# A nanobody against a methionine-rich site on a copper-binding protein

Methionine gives this site its character. The target, a copper-binding protein from Betaproteobacteria, carries three of these flexible, nonpolar residues in a short stretch where a proline-rich loop runs into a strand. The binder is a nanobody. All structures and binding effects described here are computed, and none is measured.

Target sequence: MTFSLLAHRVGISLATLVCAASVFAQASAGLAQGEIRKVDKAAAKITIKHGDIPSIAMPPMTMVFGVKDAAWLENAKAGDKIRFDAVLEGGKYIVTRLEADR

Starting nanobody: QVQLVESGGGLVQPGGSLRLSCVDSRSIVSISMANWYRQAPGKERELVAALYFDGSTRYADSVKGRFTISRDNAKNTVYLQMRDLKPEDTAVYYCNLLERDSDEEPPWGQGTQVTVSS

Modelled complex:
Amino acid sequence: MTFSLLAHRVGISLATLVCAASVFAQASAGLAQGEIRKVDKAAAKITIKHGDIPSIAMPPMTMVFGVKDAAWLENAKAGDKIRFDAVLEGGKYIVTRLEADR
Amino acid sequence: QVQLVESGGGLVQPGGSLRLSCVDSRSIVSISMANWYRQAPGKERELVAALYFDGSTRYADSVKGRFTISRDNAKNTVYLQMRDLKPEDTAVYYCNLLERDSDEEPPWGQGTQVTVSS
């Protein structure tokens, strides 16, 4: 019912702009934000004080994660602000994306 | 040192009920999130239910309306009440209690087996 209202605005050429409304279909699991508290390169582990992690429904906390690629820890250090994603895989919480947050 | 123990599993008929318990040597009042996961043979461990610090909950679609996660701070225990059990609920169930601030990996117990005979 409500979507038919849009047609009166000179046809559906707005559809591409209204389809910006379908942007949310791309990803509900955006990157989480956090600060590195500790890096253990030998164990391939990273401690992060983070905000929400939507992909695993995890609320803000400080927690230890494994990493998908140990190379990501080469230049990581306590105090770094990061964006990341994580999964629960094989009984372990694993960071699957890791980026600097400027 | 930290010991987390799941219990309450067993063999039940379809339509039956079980209540799982999760006890940890740490005080659960400091827990930011309590989770129940399950792992069926040959599958990855999947989230079943979550209880957040603010009391809100989340459930897998497959168990909504049948399972209830709760906590009892006086007994230092987290529960998973399972009703209307189905053969596809057969799995080892694990709880996982996440502290607000920890620099150690969260502990896992051995789990508790739930078997729903068809």

Numbering is sequential along each chain and follows no antibody scheme. Each candidate mutates the parent sequence, meaning the best design so far, and is compared with it. Mutated residues always belong to the binder. The starting nanobody has no reliably predicted pose.

## The CDR loops and the target's loop and strand

The first candidate combines Met33 to Val, Asn96 to Glu and Arg100 to Lys, and modelled binding rises. A defined pose emerges, with Val33 in CDR1 resting on target Pro59 and Met61. In CDR3, Glu96 packs against and hydrogen-bonds to target Tyr93, while Lys100 pairs its backbone with that of target Thr62. No single mutation can be credited, and all three enter the parent sequence.

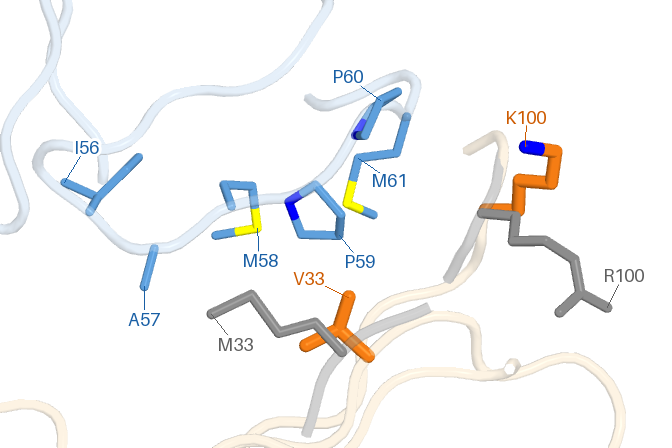
Met33 to Val and Arg100 to Lys near target Ile56 to Met61, with old side chains gray, new ones orange and target residues blue. In every panel, a dashed line is a polar contact in that particular model; only those that persist from model to model count as bonds in the text.

Ser32 to Ala with Tyr52 to Gly is expected to weaken the complex. Position 32 only grazes target Met61 in either form. Tyr52 in CDR2, however, lies on target Pro59 and hydrogen-bonds to the backbone of target Ala57, and glycine does neither. That loss probably outweighs a new contact between binder Leu98 and target Met63.

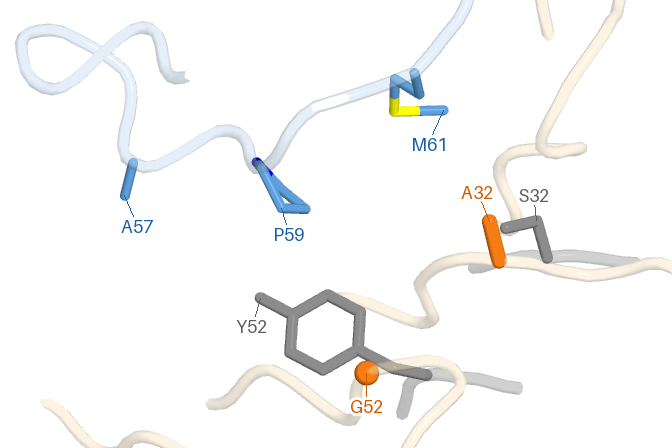
Tyr52 to Gly and Ser32 to Ala beside target Ala57, Pro59 and Met61.

What Arg58 to Val and Asp101 to Arg do to predicted binding is weaken it sharply. In the parent sequence, Arg58 leans on target Ala57, and Asp101 packs against and hydrogen-bonds to target Thr62. The candidate has no reliable pose, and either the shortened side chain or the reversed charge could be responsible.

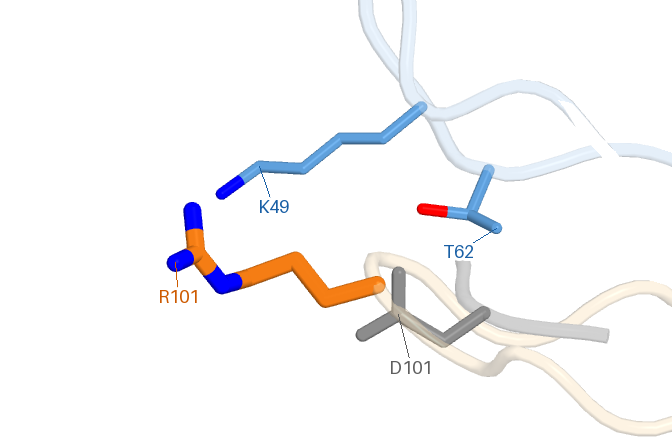
Asp101 to Arg near target Lys49 and Thr62.

With Glu99 to Asp, Asp101 to Glu and Ser102 to Phe, modelled binding drops steeply. Glu99 only brushes the target, but Asp101 and the backbone of Ser102 both hydrogen-bond to target Thr62. Charge is preserved, so altered reach or bulk may explain why the pose dissolves.

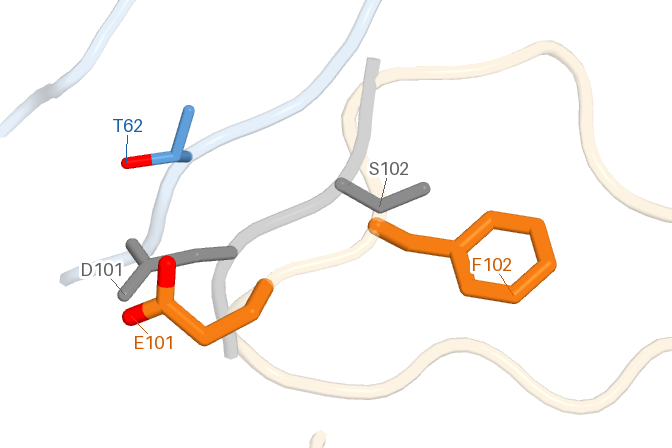
Ser102 to Phe and Asp101 to Glu beside target Thr62.

Val33 to Asp with Glu99 to Ser is expected to weaken the complex greatly. No dependable pose remains. Since Glu99 makes so little contact, the likelier cause is the carboxylate placed where valine meets the nonpolar target residues Pro59 and Met61.

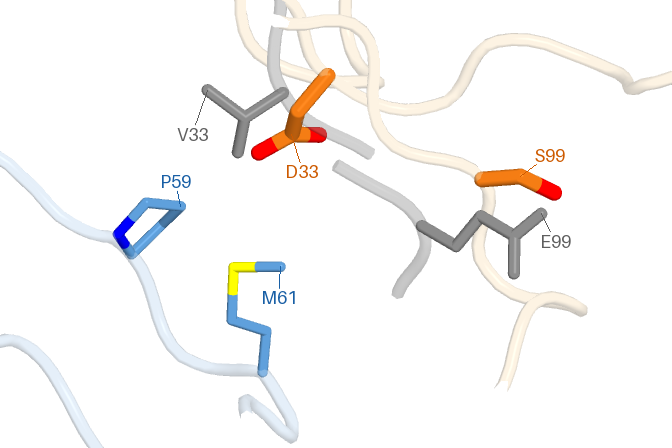
Val33 to Asp and Glu99 to Ser, laid onto the earlier pose, with target Pro59 and Met61.

The predicted effect of Tyr52 to Phe, Ser102 to Asn and Asp103 to Ala is a large loss of binding. Phenylalanine lacks the hydroxyl available to bond with target Ala57, and alanine cannot replace the salt bridge from Asp103 to target Lys38. The backbone bond from position 102 to target Thr62 may also suffer, but the pose is too uncertain to tell.

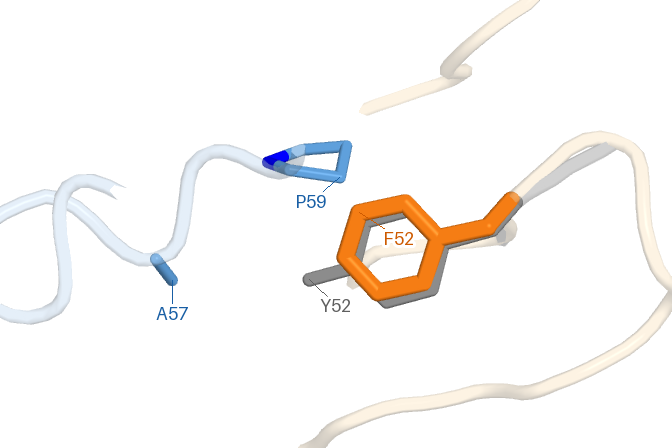
Tyr52 to Phe, laid onto the earlier pose, with target Ala57 and Pro59.

With Arg58 to Lys, Glu96 to Arg and Lys100 to Ile, modelled binding falls sharply. These positions meet target Ala57, Tyr93 and Thr62, respectively, in the parent sequence, whereas the candidate finds no settled pose. Arginine cannot accept a hydrogen bond as glutamate does, which is one possible cause. The first candidate remains the parent sequence.

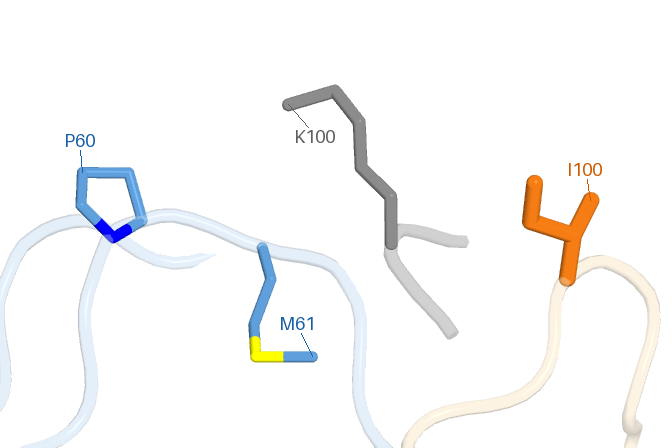
Lys100 to Ile, laid onto the earlier pose, near target Pro60 and Met61.

## CDR1 and the middle of CDR3

Ala34 to Met is expected to strengthen the complex. Neither residue touches the target consistently, so the effect is presumably indirect, perhaps through packing inside the nanobody. Binder Asn35 gains a hydrogen bond to target Tyr93, and binder Tyr37 and Leu47 reach target Gly91 and Leu88. Meanwhile, binder Glu96 leaves target Tyr93 and binder Leu98 leaves target Met61. Met34 is carried forward.

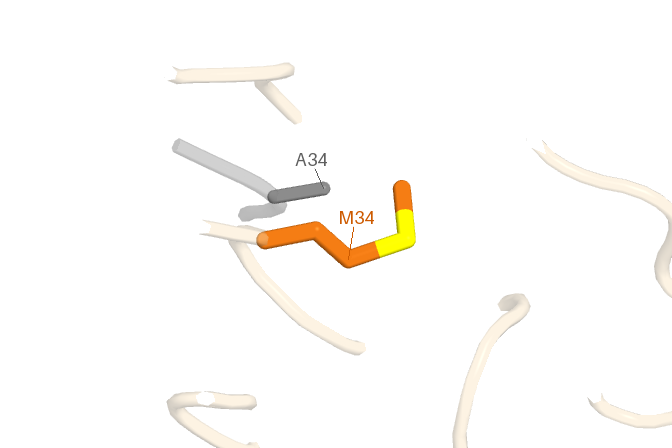
Ala34 to Met, with no target residue close enough to be drawn.

What Ser102 to Met and Asp103 to His do to predicted binding is strengthen it. Ser102 by now only skims target Thr62, whereas Met102 bonds to it backbone to backbone and packs on target Met63, a natural nonpolar partner. His103 merely grazes target Val64, giving up the aspartate's contact with target Thr47 and its salt bridge, here to target Arg37. The new contacts of binder Asn35, Tyr37 and Leu47 lapse, and binder Glu44 meets target Glu89 and Gly90. Both mutations are kept, with the firmer hold on the strand a plausible reason for the gain.

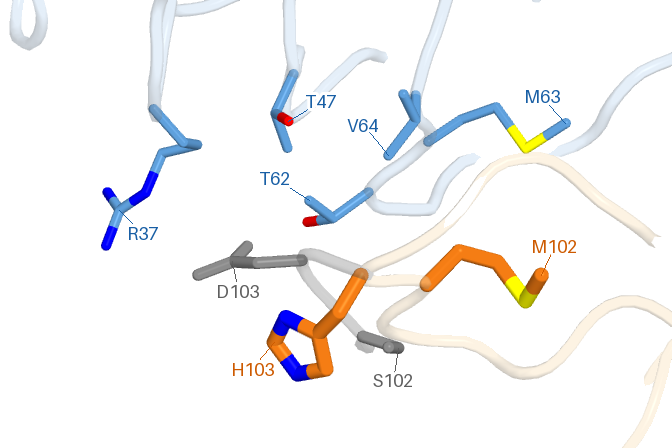
Asp103 to His and Ser102 to Met among target Arg37, Thr47, Thr62, Met63 and Val64.

With Val33 to Met and Asp101 to His, modelled binding rises. The restored methionine covers target Pro59 but lacks valine's contact with target Met61, and histidine retains the hydrogen bond to target Thr62. Binder Glu44 stops packing on the like-charged target Glu89, which may help, although the contacts offer no clear explanation. This candidate becomes the parent sequence.

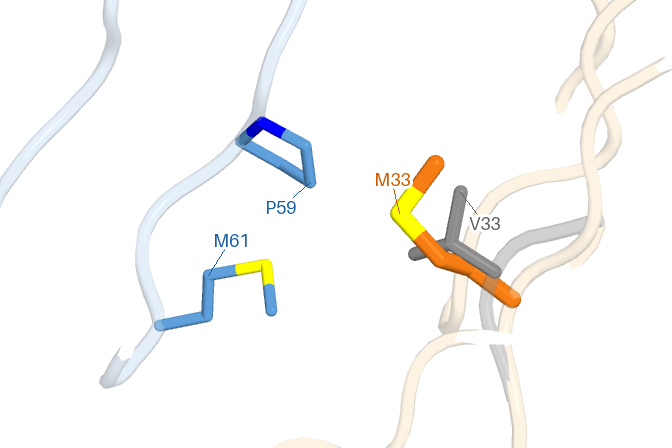
Val33 to Met beside target Pro59 and Met61.

## Around target Ala57, Pro59 and the methionines

Phe53 to Thr with Arg58 to Val is expected to weaken the complex greatly. Phe53 spans target Pro59 and Met61, and Arg58 reaches target Ala57. Neither replacement holds a steady contact, probably because both are too short.

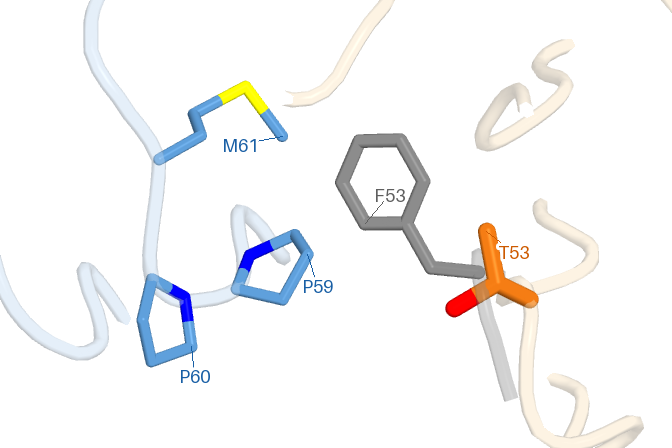
Phe53 to Thr near target Pro59, Pro60 and Met61.

The predicted effect of Leu98 to Ile is weaker binding. Both isomers pack on target Met61 and Met63, and binder Met33 and Glu44 even regain packing contacts, but binder His101 loses its hydrogen bond to target Thr62. Branching nearer the backbone may nudge CDR3 out of alignment.

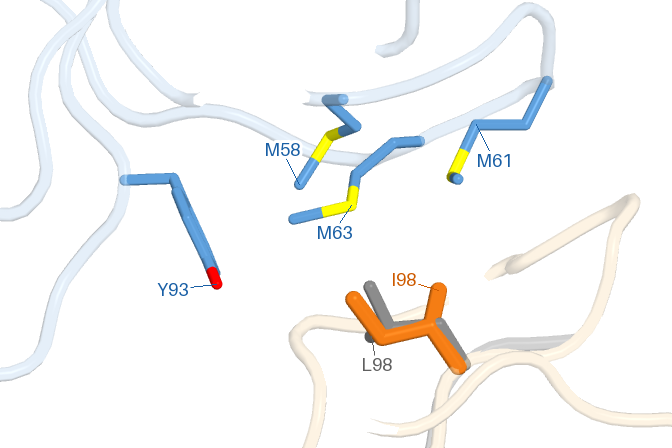
Leu98 to Ile among target Met58, Met61, Met63 and Tyr93.

With Tyr52 to Phe, Arg58 to Tyr and Lys100 to Gln, modelled binding drops steeply. No reliable pose survives. Both residues that meet target Ala57 change at once, along with one whose backbone pairs with target Thr62, so the causes cannot be separated.

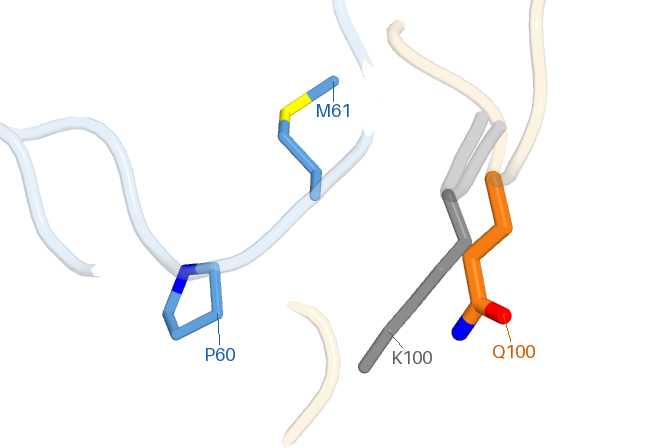
Lys100 to Gln, laid onto the earlier pose, near target Pro60 and Met61.

Tyr52 to Thr, Phe53 to Pro and Met102 to Ser are together expected to weaken the complex severely. Without their aromatic rings, positions 52 and 53 lose hold of target Ala57, Pro59 and Met61. Ser102 keeps the backbone bond to target Thr62 but not the packing on target Met63. Binder His101 and Pro106 also lose contacts, and the return of binder Met33 to target Met61 evidently does not compensate.

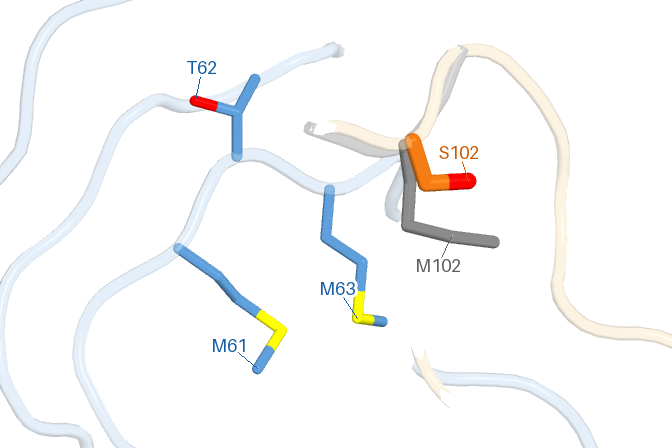
Met102 to Ser beside target Met61, Thr62 and Met63.

What Arg58 to Trp does to predicted binding is weaken it sharply. This mutation alone leaves the pose undefined, although arginine's only contact is with target Ala57. Candidates carrying valine, lysine or tyrosine here also fare badly, albeit alongside other mutations. Arginine's particular shape or polar head may therefore matter more than that modest contact suggests.

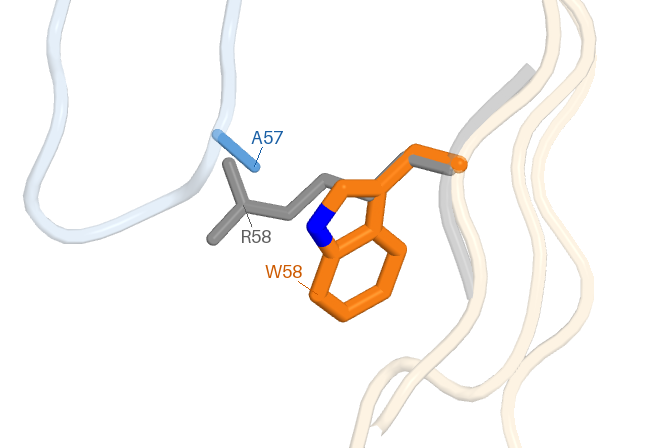
Arg58 to Trp, laid onto the earlier pose, beside target Ala57.

## The flanks of CDR3 and the CDR2 aromatics

With Glu96 to Leu, Glu104 to Met and Glu105 to Trp, modelled binding falls sharply. Glu96 is again bonded to target Tyr93 in the parent sequence, and leucine preserves only the packing. Position 104 grazes target Val64 either way. Trp105 spreads over target Lys45, Phe65, Gly66 and Lys92 but forfeits the salt bridge to Lys45 and the packing on Val64. Binder Leu98 and Met102 leave target Met63, and binder His101 loses its bond to target Thr62. Added nonpolar surface seems a poor trade for these specific pairings.

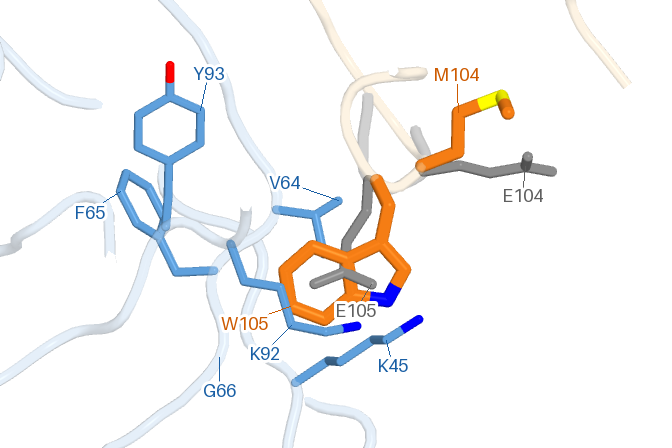
Glu105 to Trp and Glu104 to Met near target Lys45, Val64, Phe65, Gly66, Lys92 and Tyr93.

Tyr52 to Ile, Leu98 to Ile and Pro106 to Ile are expected to weaken the complex greatly. No stable placement is found. Ile98 is already unfavorable alone, and the other mutations remove both a ring on target Pro59 and a proline that rests on target Met63 and Tyr93 and probably stiffens CDR3.

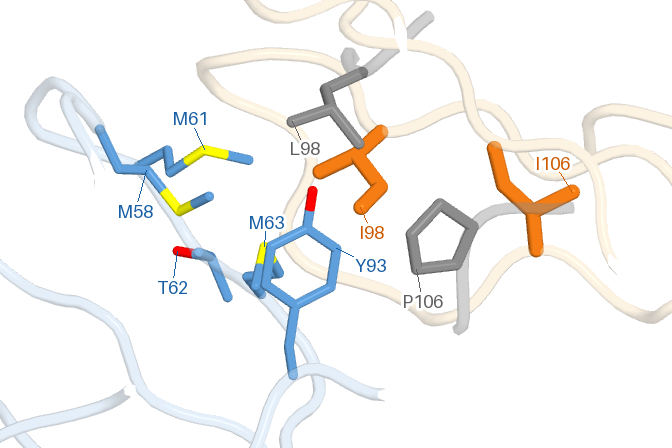
Leu98 to Ile and Pro106 to Ile near target Met58, Met61, Thr62, Met63 and Tyr93.

The predicted effect of Tyr52 to Thr with Phe53 to Tyr is weaker binding. Thr52 again fails to engage the target, while Tyr53 stays on target Pro59 but leaves target Met61. Retaining one ring may be why the decline is milder than when both are removed, though that candidate also changes Met102.

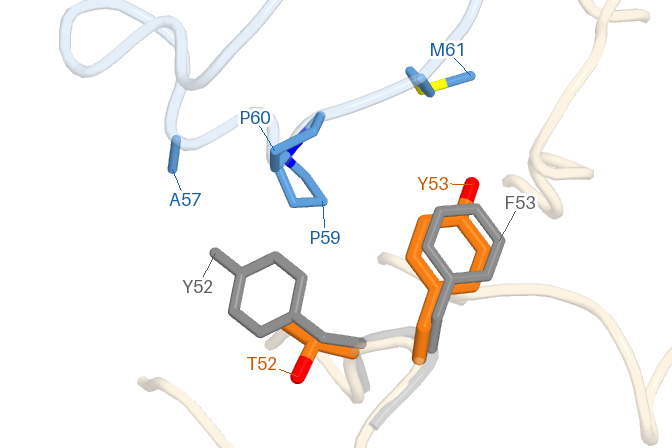
Phe53 to Tyr and Tyr52 to Thr near target Ala57, Pro59, Pro60 and Met61.

With Glu96 to Asn and His103 to Asp, modelled binding drops. The shorter Asn96 hydrogen-bonds to target Tyr93 without packing on it, and Asp103, like histidine, only brushes target Val64. Binder Tyr52 and Arg58 gain contacts with target Ala57 and Pro54, but binder Phe53 leaves target Met61 and binder His101 loses its bond to target Thr62. These losses apparently dominate, and the parent sequence stands.

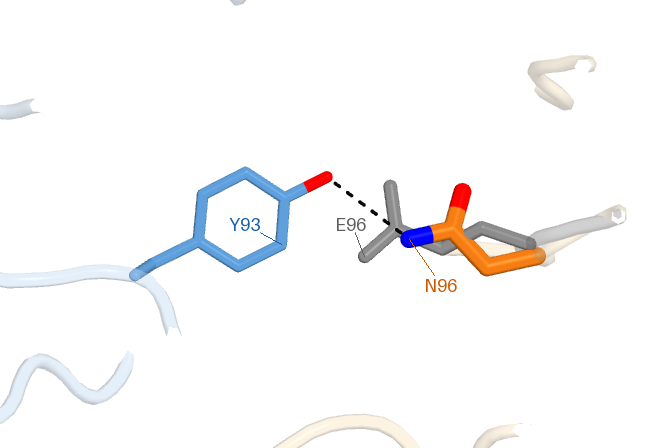
Glu96 to Asn beside target Tyr93, with the old binder laid onto the new pose.

## The interface as a whole

The best design is the candidate that introduces Val33 to Met and Asp101 to His. It differs from the start by Met34, Glu96, Lys100, His101, Met102 and His103, has a confidently modelled interface, and is predicted to bind far better.

Final nanobody: QVQLVESGGGLVQPGGSLRLSCVDSRSIVSISMMNWYRQAPGKERELVAALYFDGSTRYADSVKGRFTISRDNAKNTVYLQMRDLKPEDTAVYYCELLEKHMHEEPPWGQGTQVTVSS

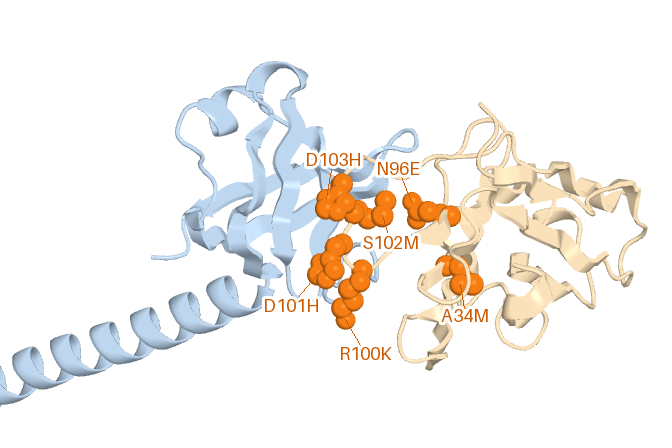
The final complex, with the target pale blue, the binder pale orange and side chains that differ from the start as orange spheres.

The predictions favor nonpolar cover for target Pro59, Met61 and Met63. Binder Met33, Tyr52 and Phe53 surround the proline, with Tyr52 also bonding to the backbone of target Ala57 and binder Arg58 packing alongside. Binder Leu98 spans the two methionines, helped by Phe53 on one side and by Met102 and Pro106 on the other. Behind the interface, methionine is preferred to alanine at binder position 34.

Polar pairings appear to align this surface. Target Thr62 takes backbone bonds from binder positions 100 and 102 and a hydrogen bond from His101. Target Tyr93 suits binder Glu96, which both bonds and packs, and target Lys45 suits the opposite charge of binder Glu105. In the binder's framework, Tyr37 and Trp108 rest on target Leu88 and hydrogen-bond to target Tyr93 and the Gly91 backbone, respectively.

The clearest changes to avoid, each tested alone, are tryptophan at binder position 58 and isoleucine at 98. Less directly, the predictions disfavor a negative charge at 33, small residues in place of the CDR2 aromatics, and nonpolar replacements for Glu96 and Glu105.